# Shaping a nanobody to the pocket and rim of peptidyl-prolyl cis-trans isomerase C

The site on peptidyl-prolyl cis-trans isomerase C poses a mixed chemical problem: a largely nonpolar pocket is bordered by charged side chains and exposed backbone. A binder has to fit against both kinds of surface at once.

Target sequence: MANKVKASHILVDKHSQAEKIHDQVTKHNFSNLAKNFSTCPSRKKGGNLGEFGRGQMVKEFDKVVFAMEVGEISKPVKTKFGYHIIMRTK

Starting nanobody: EVQLQESGGGLVQAGGSLRLSCAASGSTFSSKDLGWYRQAPGKQREVVAVISDDGGTLYVDSVKGRFTISRDNAKNTVYLQMNSLKPEDTAVYYCNVGLLLGAVDGEWGKGTLVTVSS

Here is the predicted structure of the unmutated complex.
Amino acid sequence: MANKVKASHILVDKHSQAEKIHDQVTKHNFSNLAKNFSTCPSRKKGGNLGEFGRGQMVKEFDKVVFAMEVGEISKPVKTKFGYHIIMRTK
Amino acid sequence: EVQLQESGGGLVQAGGSLRLSCAASGSTFSSKDLGWYRQAPGKQREVVAVISDDGGTLYVDSVKGRFTISRDNAKNTVYLQMNSLKPEDTAVYYCNVGLLLGAVDGEWGKGTLVTVSS
């Protein structure tokens, strides 16, 4: 059973922005969209958050990412930071 | 390996300001993402702000524009400048090593109490 995952994300302030990004995003352009649009410091690394375990991220992010398959890109996820598009990479 | 101690809390009237400090020991301070967290009475501890090792910042919506996290790697210190304080900011404030969207499991310090009177 996987105790840790790797993920990237794109964080934006508005739901409408997240929906537009979700409509355009692919595995291949994810990093570039993060660099151009994300409000998180991880944008400098294409949205890469590195490896983390259950319970380490904010609750709504944690719930979604640990249910994703490797290579999957999520629908917009609301947290207290804003709206996230998540890609699980391991 | 990293030990953190919070200070700077106190009683302040609504609209006032406080600056919290978090002093760290350990050779890896400059390579860590650090965060401020708070716990109001009867509520769960929540993230307030995070600062990455290269100085990038992230804030929860409820404090954007009012709070500023900063770091001074030469002094092994993280700060939280809190302006335009509201009664709902009343909590015990903690610093800890953090992932950008969360906190590392581990020990929490005593924190520093911030009370904002109306």
């Amino acid at each position: 059973m996987a105790n840790k995952v790797k993920a990237s994300h794109i964080l934006v302030d508005k739901h409408s922005q997240a929906e537009k990004i979700h409509d355009q995003v692919t595995k291949h352009n994810f990093s570039n969209l993060a660099k151009n649009f994300s409000t998180c410091p991880s944008r400098k690394k294409g949205g890469n958050l590195g490896e983390f375990g259950r319970g380490q991220m904010v609750k709504e992010f944690d719930k979604v990412v640990f249910a994703m398959e490797v290579g999957e890109i999520s629908k917009p996820v609301k947290t207290k930071f804003g709206y996230h598009i998540i890609m699980r990479t391991k | 390996e990293v030990q953190l101690q919070e200070s700077g809390g106190g009683l302040v009237q609504a609209g006032g300001s406080l600056r919290l400090s978090c002093a760290a020991s350990g050779s890896t301070f400059s390579s860590k993402d650090l965060g401020w967290y708070r716990q109001a009475p009867g509520k769960q501890r929540e993230v307030v702000a995070v600062i990455s090792d290269d100085g990038g910042t992230l804030y929860v919506d409820s404090v954007k524009g009012r709070f500023t996290i900063s770091r001074d790697n030469a002094k092994n210190t993280v700060y939280l400048q809190m302006n335009s304080l509201k009664p709902e900011d009343t909590a015990v404030y903690y610093c800890n090593v953090g992932l950008l969207l969360g906190a590392v499991d581990g020990e929490w310090g005593k924190g520093t109490l911030v009370t904002v009177s109306s």

Residues are numbered sequentially along each chain, without an antibody numbering scheme. Every structure and binding outcome here comes from computation, and nothing has been measured.

In the starting model, the nanobody's CDR3 loop reaches into the pocket, while CDR2 lies along the rim formed by the target's Cys40 to Lys44. The framework meets the target's Asp13, Lys80 and Phe81. Each design changes only the nanobody and is compared with the baseline, the best design up to that point.

## The three binding loops

The first design puts arginine in place of Asp54 and phenylalanine in place of Gly56, both in CDR2. Asp54 forms a salt bridge with the target's Lys44, and Gly56 only grazes its Pro41. Predicted binding deteriorates, and the baseline stands. The model finds no reliable placement for the variant. Setting a positive charge beside a lysine is a plausible cause, though the phenylalanine may contribute.

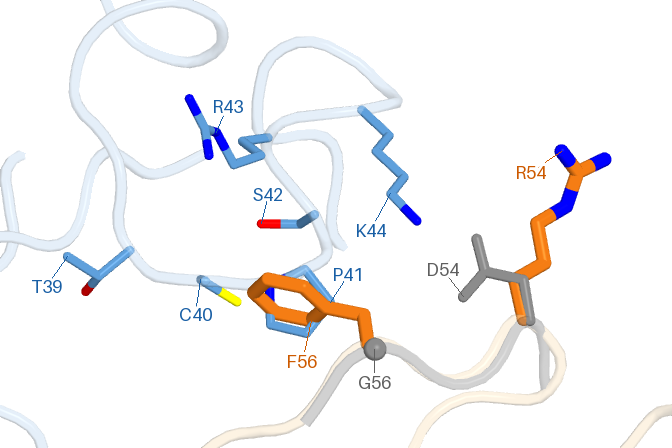
Arg54 and Phe56 overlaid on the earlier pose near the target's Pro41 and Lys44, with old side chains gray, new ones orange and target residues blue. These views use one predicted model apiece and draw its polar contacts as dashes; the text goes by what most predictions agree on, which may be fewer bonds.

Next come arginine in place of Tyr59 in CDR2 and, in CDR3, phenylalanine in place of Leu101 and asparagine in place of Gly102. Leu101 sits among the target's His9, Met57, Phe61, Phe81 and His84 and makes a backbone hydrogen bond to its Val58. Tyr59 brushes the target's Phe81, and Gly102 its Gln56 to Val58. Benchmarked against the baseline, this design ranks lower for predicted binding and is dropped. Its pose is uncertain. The ring may crowd the pocket, but three changes share the result.

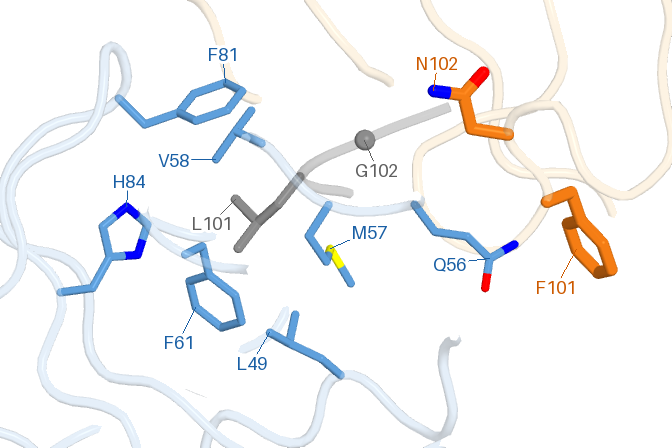
Phe101 and Asn102 overlaid on the earlier pose, with the target's Met57, Val58 and Phe61.

In CDR1, a design tries asparagine in place of Asp33, which has no stable contact with the target. In the predictions it comes out ahead and becomes the baseline. Asn33 makes no stable contact either, but the nanobody's Leu58 now meets the target's Leu11, and its Ala103 rests against the target's Gln56. Any benefit of removing this charge seems to be indirect.

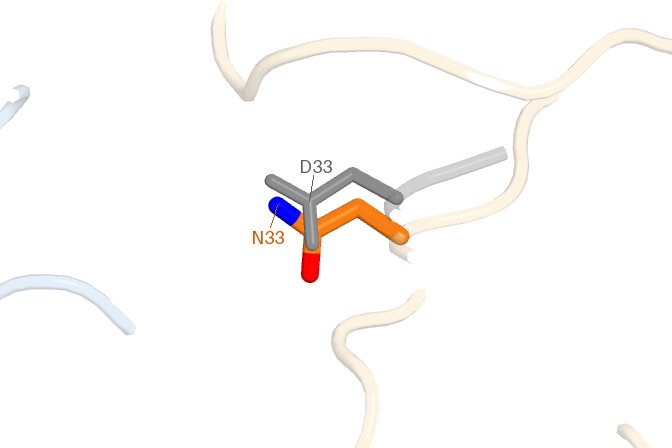
Asparagine in place of Asp33, with no target residue near enough to draw.

The next pair is proline in place of Asp54, the partner of the target's Lys44, and glutamine in place of Leu100, which lies against the target's Pro41 and Ser42 from CDR3. The computed effect on binding is strongly negative, and neither is kept. No clear pose emerges. Proline gives up the salt bridge and restricts the backbone, while glutamine makes a nonpolar contact polar; either could be costly.

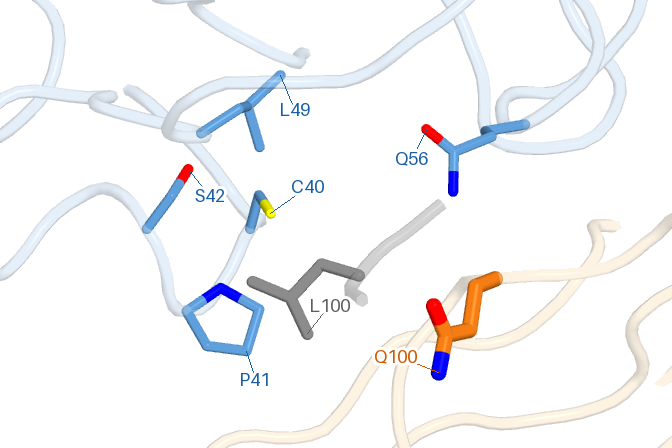
Gln100 overlaid on the earlier pose, near the target's Pro41, Ser42 and Leu49.

Within CDR3, methionine goes in place of Leu99, which touches the target's Met57, and threonine in place of Leu101, whose pocket contacts now include the target's Leu49. Interaction with the target is predicted to be heavily disfavoured, so both leucines stay. The complex cannot be modelled with confidence. Threonine is shorter and more polar than leucine and probably underfills the pocket, although it is not tested alone.

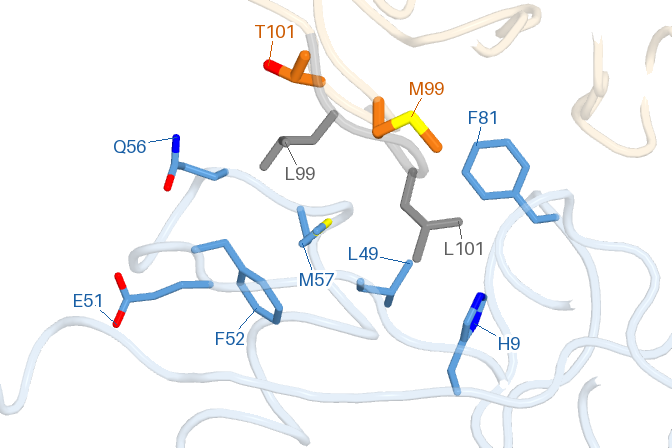
Met99 and Thr101 overlaid on the earlier pose, among the target's His9, Leu49, Met57 and Phe81.

Back in CDR2, glutamate goes in place of Asp54 and phenylalanine in place of Leu58. The aspartate pairs with the target's Lys44, and the leucine nestles against its Leu11, Cys40 and Phe81. This makes for a much worse predicted binder, with no dependable pose, and is set aside. One change preserves charge and the other nonpolar character, which suggests that length or shape matters at one or both positions.

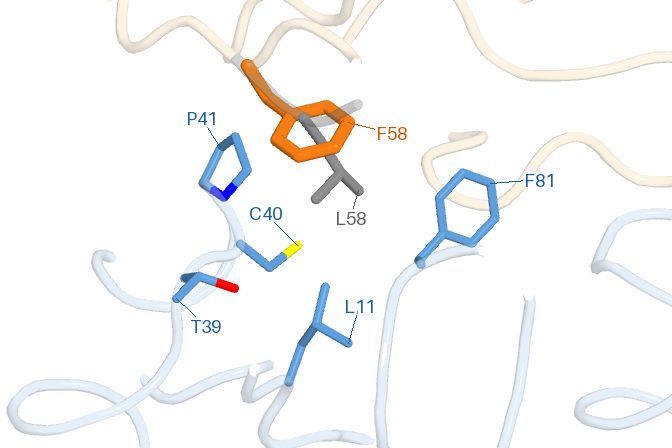
Phenylalanine in place of Leu58, beside the target's Leu11, Cys40 and Phe81.

Another design combines serine in place of Gly56, glycine in place of Thr57 and arginine in place of Leu101. The two CDR2 residues skim the target's Pro41, with Thr57 also near its Thr39, while Leu101 occupies the pocket. Predicted binding deteriorates sharply, and the baseline is unchanged. The nanobody finds no settled position. Burying arginine's charge among nonpolar side chains is the likeliest problem, though the CDR2 changes cannot be cleared.

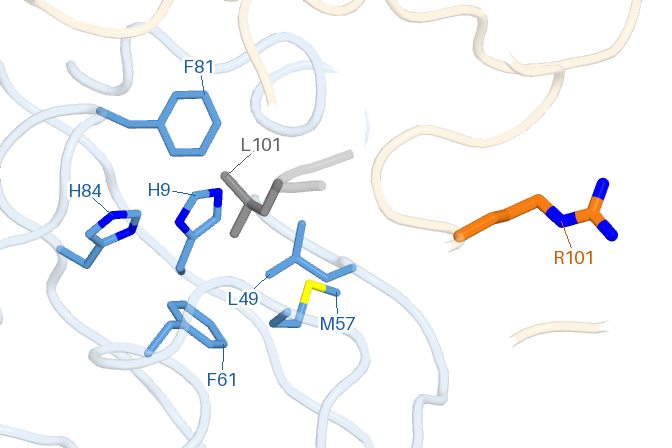
Arg101 overlaid on the earlier pose, among the target's Met57, Phe61, Phe81 and His84.

## CDR2 and the proline rim

A single change puts leucine in place of Gly56, which has no side chain and scarcely reaches the target's Pro41. The design ranks higher for predicted binding and takes over as the baseline. Leu56 lies against the target's Pro41 and Lys44. The nanobody's Leu58 also gains the target's Pro41, and its Leu100 the target's Leu49, while Ala103 loses its packing against the target's Gln56. A proline ring and a lysine's hydrocarbon stem both offer nonpolar surface, which leucine probably covers well.

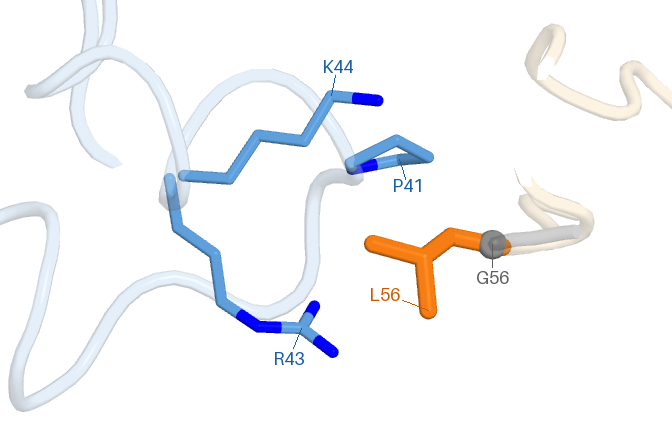
Leucine in place of Gly56, next to the target's Pro41, Arg43 and Lys44.

Next are serine in place of Asp53 in CDR2 and threonine in place of Gly98 in CDR3, where neither original residue holds a lasting contact with the target. The pair comes out ahead in the modelling and joins the baseline. The new residues make no lasting contact either, so the interface does not explain the gain or show which change earns it.

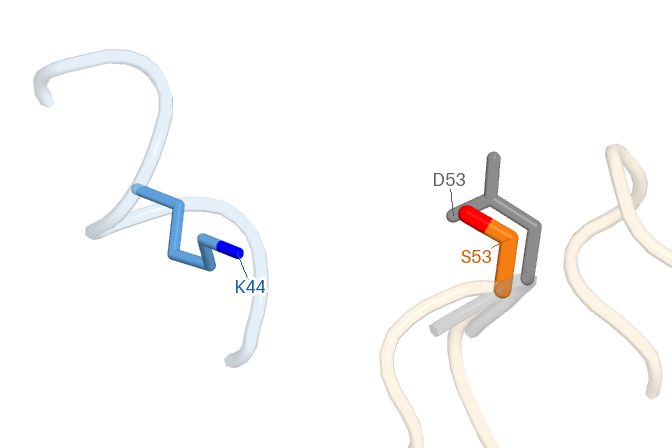
Serine in place of Asp53, with the target's Lys44.

Nearby in CDR2, threonine goes in place of Ser52, which touches the target's Pro41. The predicted effect is strongly negative, and serine stays. Thr52 keeps that contact, but the nanobody's Leu58 loses the target's Leu11 and Pro41, and its Leu99 loses the target's Met57. Its Ala103 regains the target's Gln56, while framework Asp61 comes close to the target's like-charged Asp13. The extra methyl group, branching next to the backbone, may shift how the whole nanobody sits.

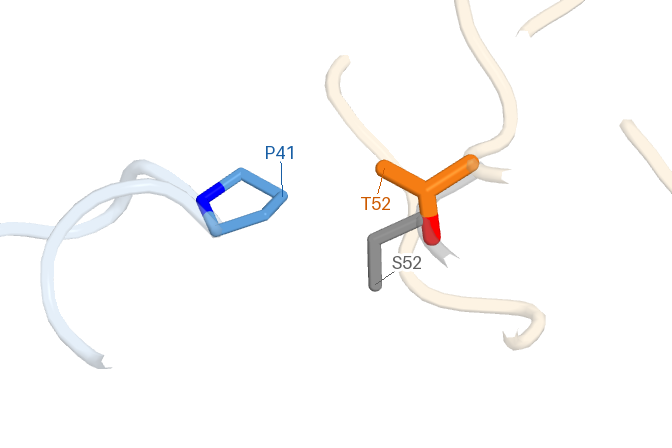
Threonine in place of Ser52, against the target's Pro41.

## The rim and the backbone beside the pocket

This design has aspartate in place of Ser52 and, in CDR3, leucine in place of Ala103 and glycine in place of Val104. Ser52 touches the target's Pro41, Ala103 makes a backbone hydrogen bond to its Gln56, and Val104 just brushes that glutamine. Interaction is predicted to be favoured, and all three enter the baseline.

Asp52 retains the proline contact and adds a salt bridge to the target's Lys44. Leu103 keeps the hydrogen bond and spreads over the target's Gln56, Met57 and Val58, while Gly104 makes no stable contact. The nanobody's Leu58 loses the target's Leu11 and Pro41. The added charge pair and the added packing are both possible explanations, which this design cannot separate.

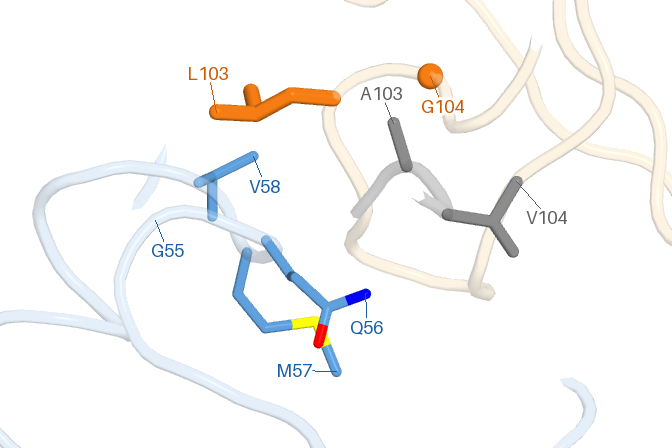
Leu103 and Gly104 alongside the target's Gly55 to Val58.

Now tyrosine goes in place of Leu56, which covers the target's Pro41 and Lys44. This makes for a worse predicted binder, so leucine remains. Tyr56 touches the same target residues, but the nanobody's Asp52 loses its contact with the proline. The large, rigid ring may displace its neighbour.

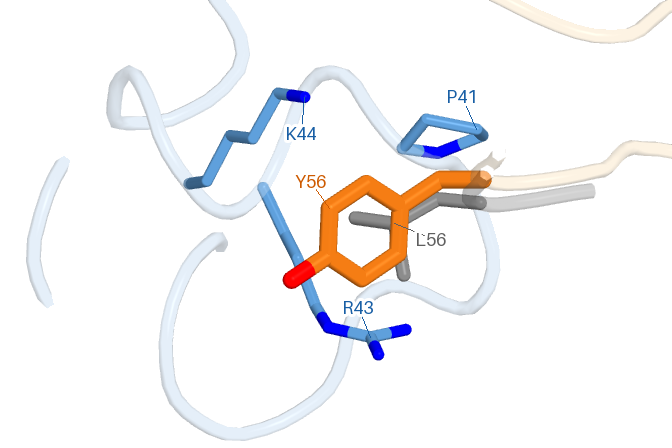
Tyrosine in place of Leu56, by the target's Pro41 and Lys44.

Then comes asparagine in place of Leu103, which rests on the target's Gln56 to Val58. Predicted binding holds about steady, and the baseline keeps leucine. Asn103 retains the backbone bond to the target's Gln56 and trades the packing for hydrogen bonds to the backbone of its Gly55 and Met57. Either the new bonds compensate, or this side chain matters little.

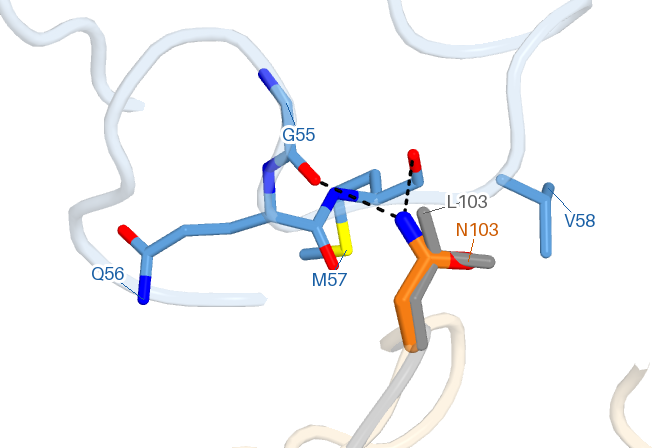
Asparagine in place of Leu103, beside the target's Gly55, Gln56 and Met57.

## Side chains in and around the pocket

One design puts tyrosine in place of Leu58, which contacts the target's Cys40 and Phe81, and tyrosine in place of Asp105, a CDR3 residue that grazes its Gln56. It ranks far lower for predicted binding and is discarded. As with phenylalanine at position 58, there is no trustworthy pose. A ring may not fit there, though both designs carry a second change.

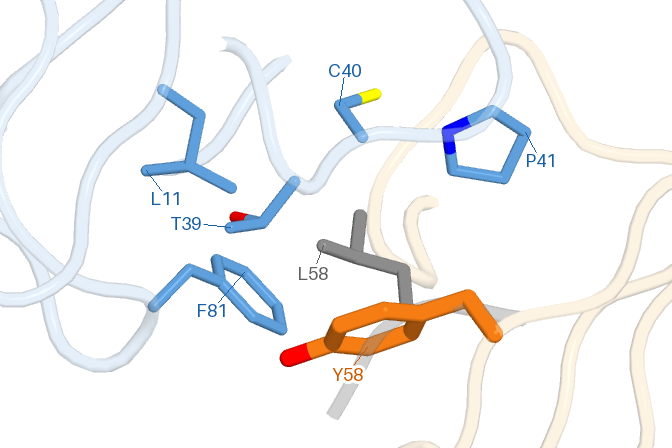
Tyrosine in place of Leu58, near the target's Leu11, Cys40 and Phe81.

Another brings lysine in place of Tyr59, asparagine in place of Leu101 and alanine in place of Leu103. These residues respectively brush the target's Phe81, fill its pocket and cover its Gln56 to Val58. The design is expected to fall far behind the baseline and is not adopted. Its placement is unresolved. Asparagine's amide would shed water to enter a largely nonpolar pocket, a plausible but unisolated penalty.

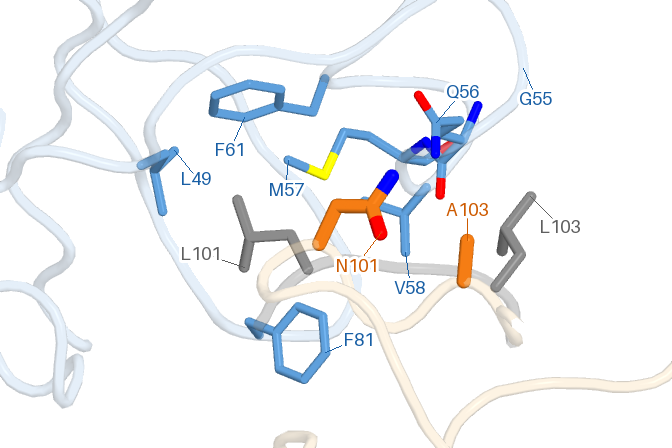
Asn101 and Ala103 overlaid on the earlier pose, with the target's Met57, Val58, Phe61 and Phe81.

The next design has threonine in place of Leu58, which meets the target's Cys40 and Phe81, and glutamine in place of Leu99, which meets its Gln56 and Met57. The modelled effect is strongly negative, and the leucines are retained. Thr58 keeps the target's Phe81 but swaps Cys40 for Pro41. Gln99 touches only the target's Met57, and the nanobody's Leu103 no longer packs against the target's Gln56. Two polar replacements probably shield these surfaces less well.

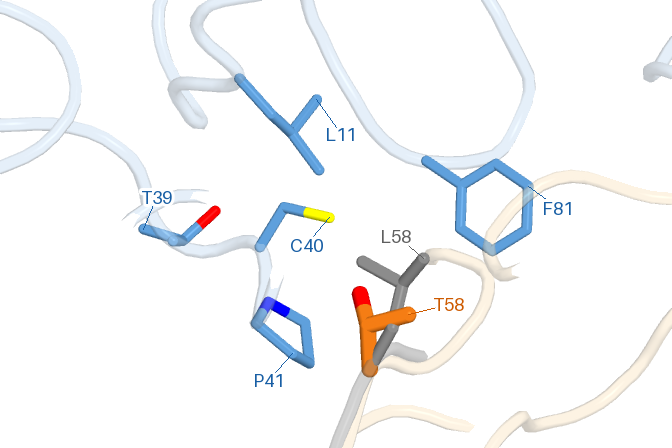
Threonine in place of Leu58, with the target's Cys40, Pro41 and Phe81.

Alanine in place of Leu103 is now tried alone, trimming the side chain that covers the target's Gln56 to Val58. Interaction is predicted to be essentially unaffected, and the baseline stays. Ala103 keeps the backbone bond and still touches the target's Met57. Leucine's extra packing thus looks dispensable, so the earlier three-change gain more likely comes from Asp52, Gly104 or both. Likewise, the loss with Lys59 and Asn101 probably owes little to alanine.

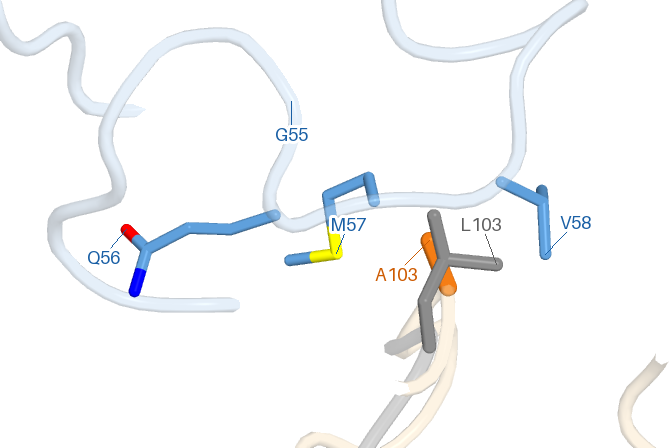
Alanine in place of Leu103, alongside the target's Gln56, Met57 and Val58.

## Around the target's Lys44

In CDR2, glycine goes in place of Asp54, which is salt-bridged to the target's Lys44, and isoleucine in place of Leu56, which touches that lysine and the target's Pro41. The result is a worse predicted binder, and it is not carried forward. Gly54 makes no stable contact and Ile56 reaches only the proline, which the nanobody's Leu58 also regains. Both changes give up contact with the lysine, which probably explains the decline.

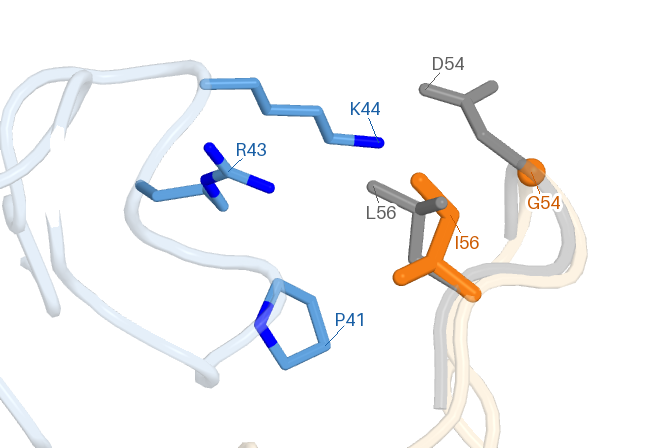
Gly54 and Ile56 near the target's Pro41 and Lys44.

Methionine in place of Leu56 offers another side chain to the target's Pro41 and Lys44. Predicted binding holds roughly steady, so leucine stays. Met56 keeps both contacts, suggesting that a flexible nonpolar side chain of about this size is enough.

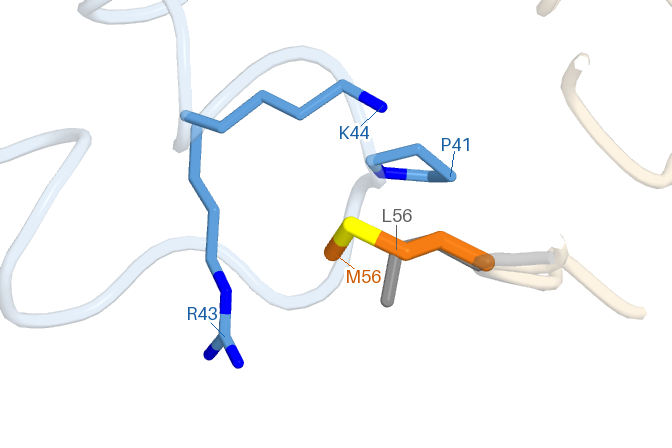
Methionine in place of Leu56, against the target's Pro41 and Lys44.

## What this target wants from a binder

The best design overall carries Asn33, Asp52, Ser53, Leu56, Thr98, Leu103 and Gly104. Its predicted binding is far better than that of the starting nanobody, and its interface is modelled with confidence.

Final nanobody: EVQLQESGGGLVQAGGSLRLSCAASGSTFSSKNLGWYRQAPGKQREVVAVIDSDGLTLYVDSVKGRFTISRDNAKNTVYLQMNSLKPEDTAVYYCNVTLLLGLGDGEWGKGTLVTVSS

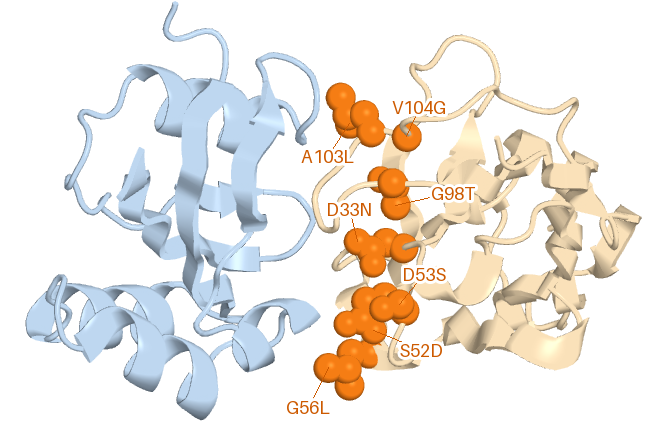
The final complex, with the target pale blue, the nanobody pale orange and side chains that differ from the start as orange spheres.

At the pocket, the predictions favor the nanobody's Leu101, flanked by Leu99 and Leu100, with Leu58 against the target's Cys40 and Phe81. Every design replacing one of these leucines fares worse, though always alongside other changes. Position 103 accepts leucine, alanine or asparagine, each keeping the backbone bond to the target's Gln56.

At the rim, they favor aspartates at nanobody positions 52 and 54 to pair with the target's Lys44, and leucine or methionine at 56 to cover that lysine and Pro41. Asn33, and Ser53 with Thr98, help without stable contacts. The framework contributes too, although it is never varied: Glu46, Asp61 and Lys64 pair with the target's Lys80, Lys78 and Asp13 respectively, while Val47 and Val60 rest on its Phe81.

The predictions argue against threonine at nanobody position 52 and tyrosine at 56. Less directly, they warn against giving up Asp54, or putting aromatic or polar side chains at 58 and 101.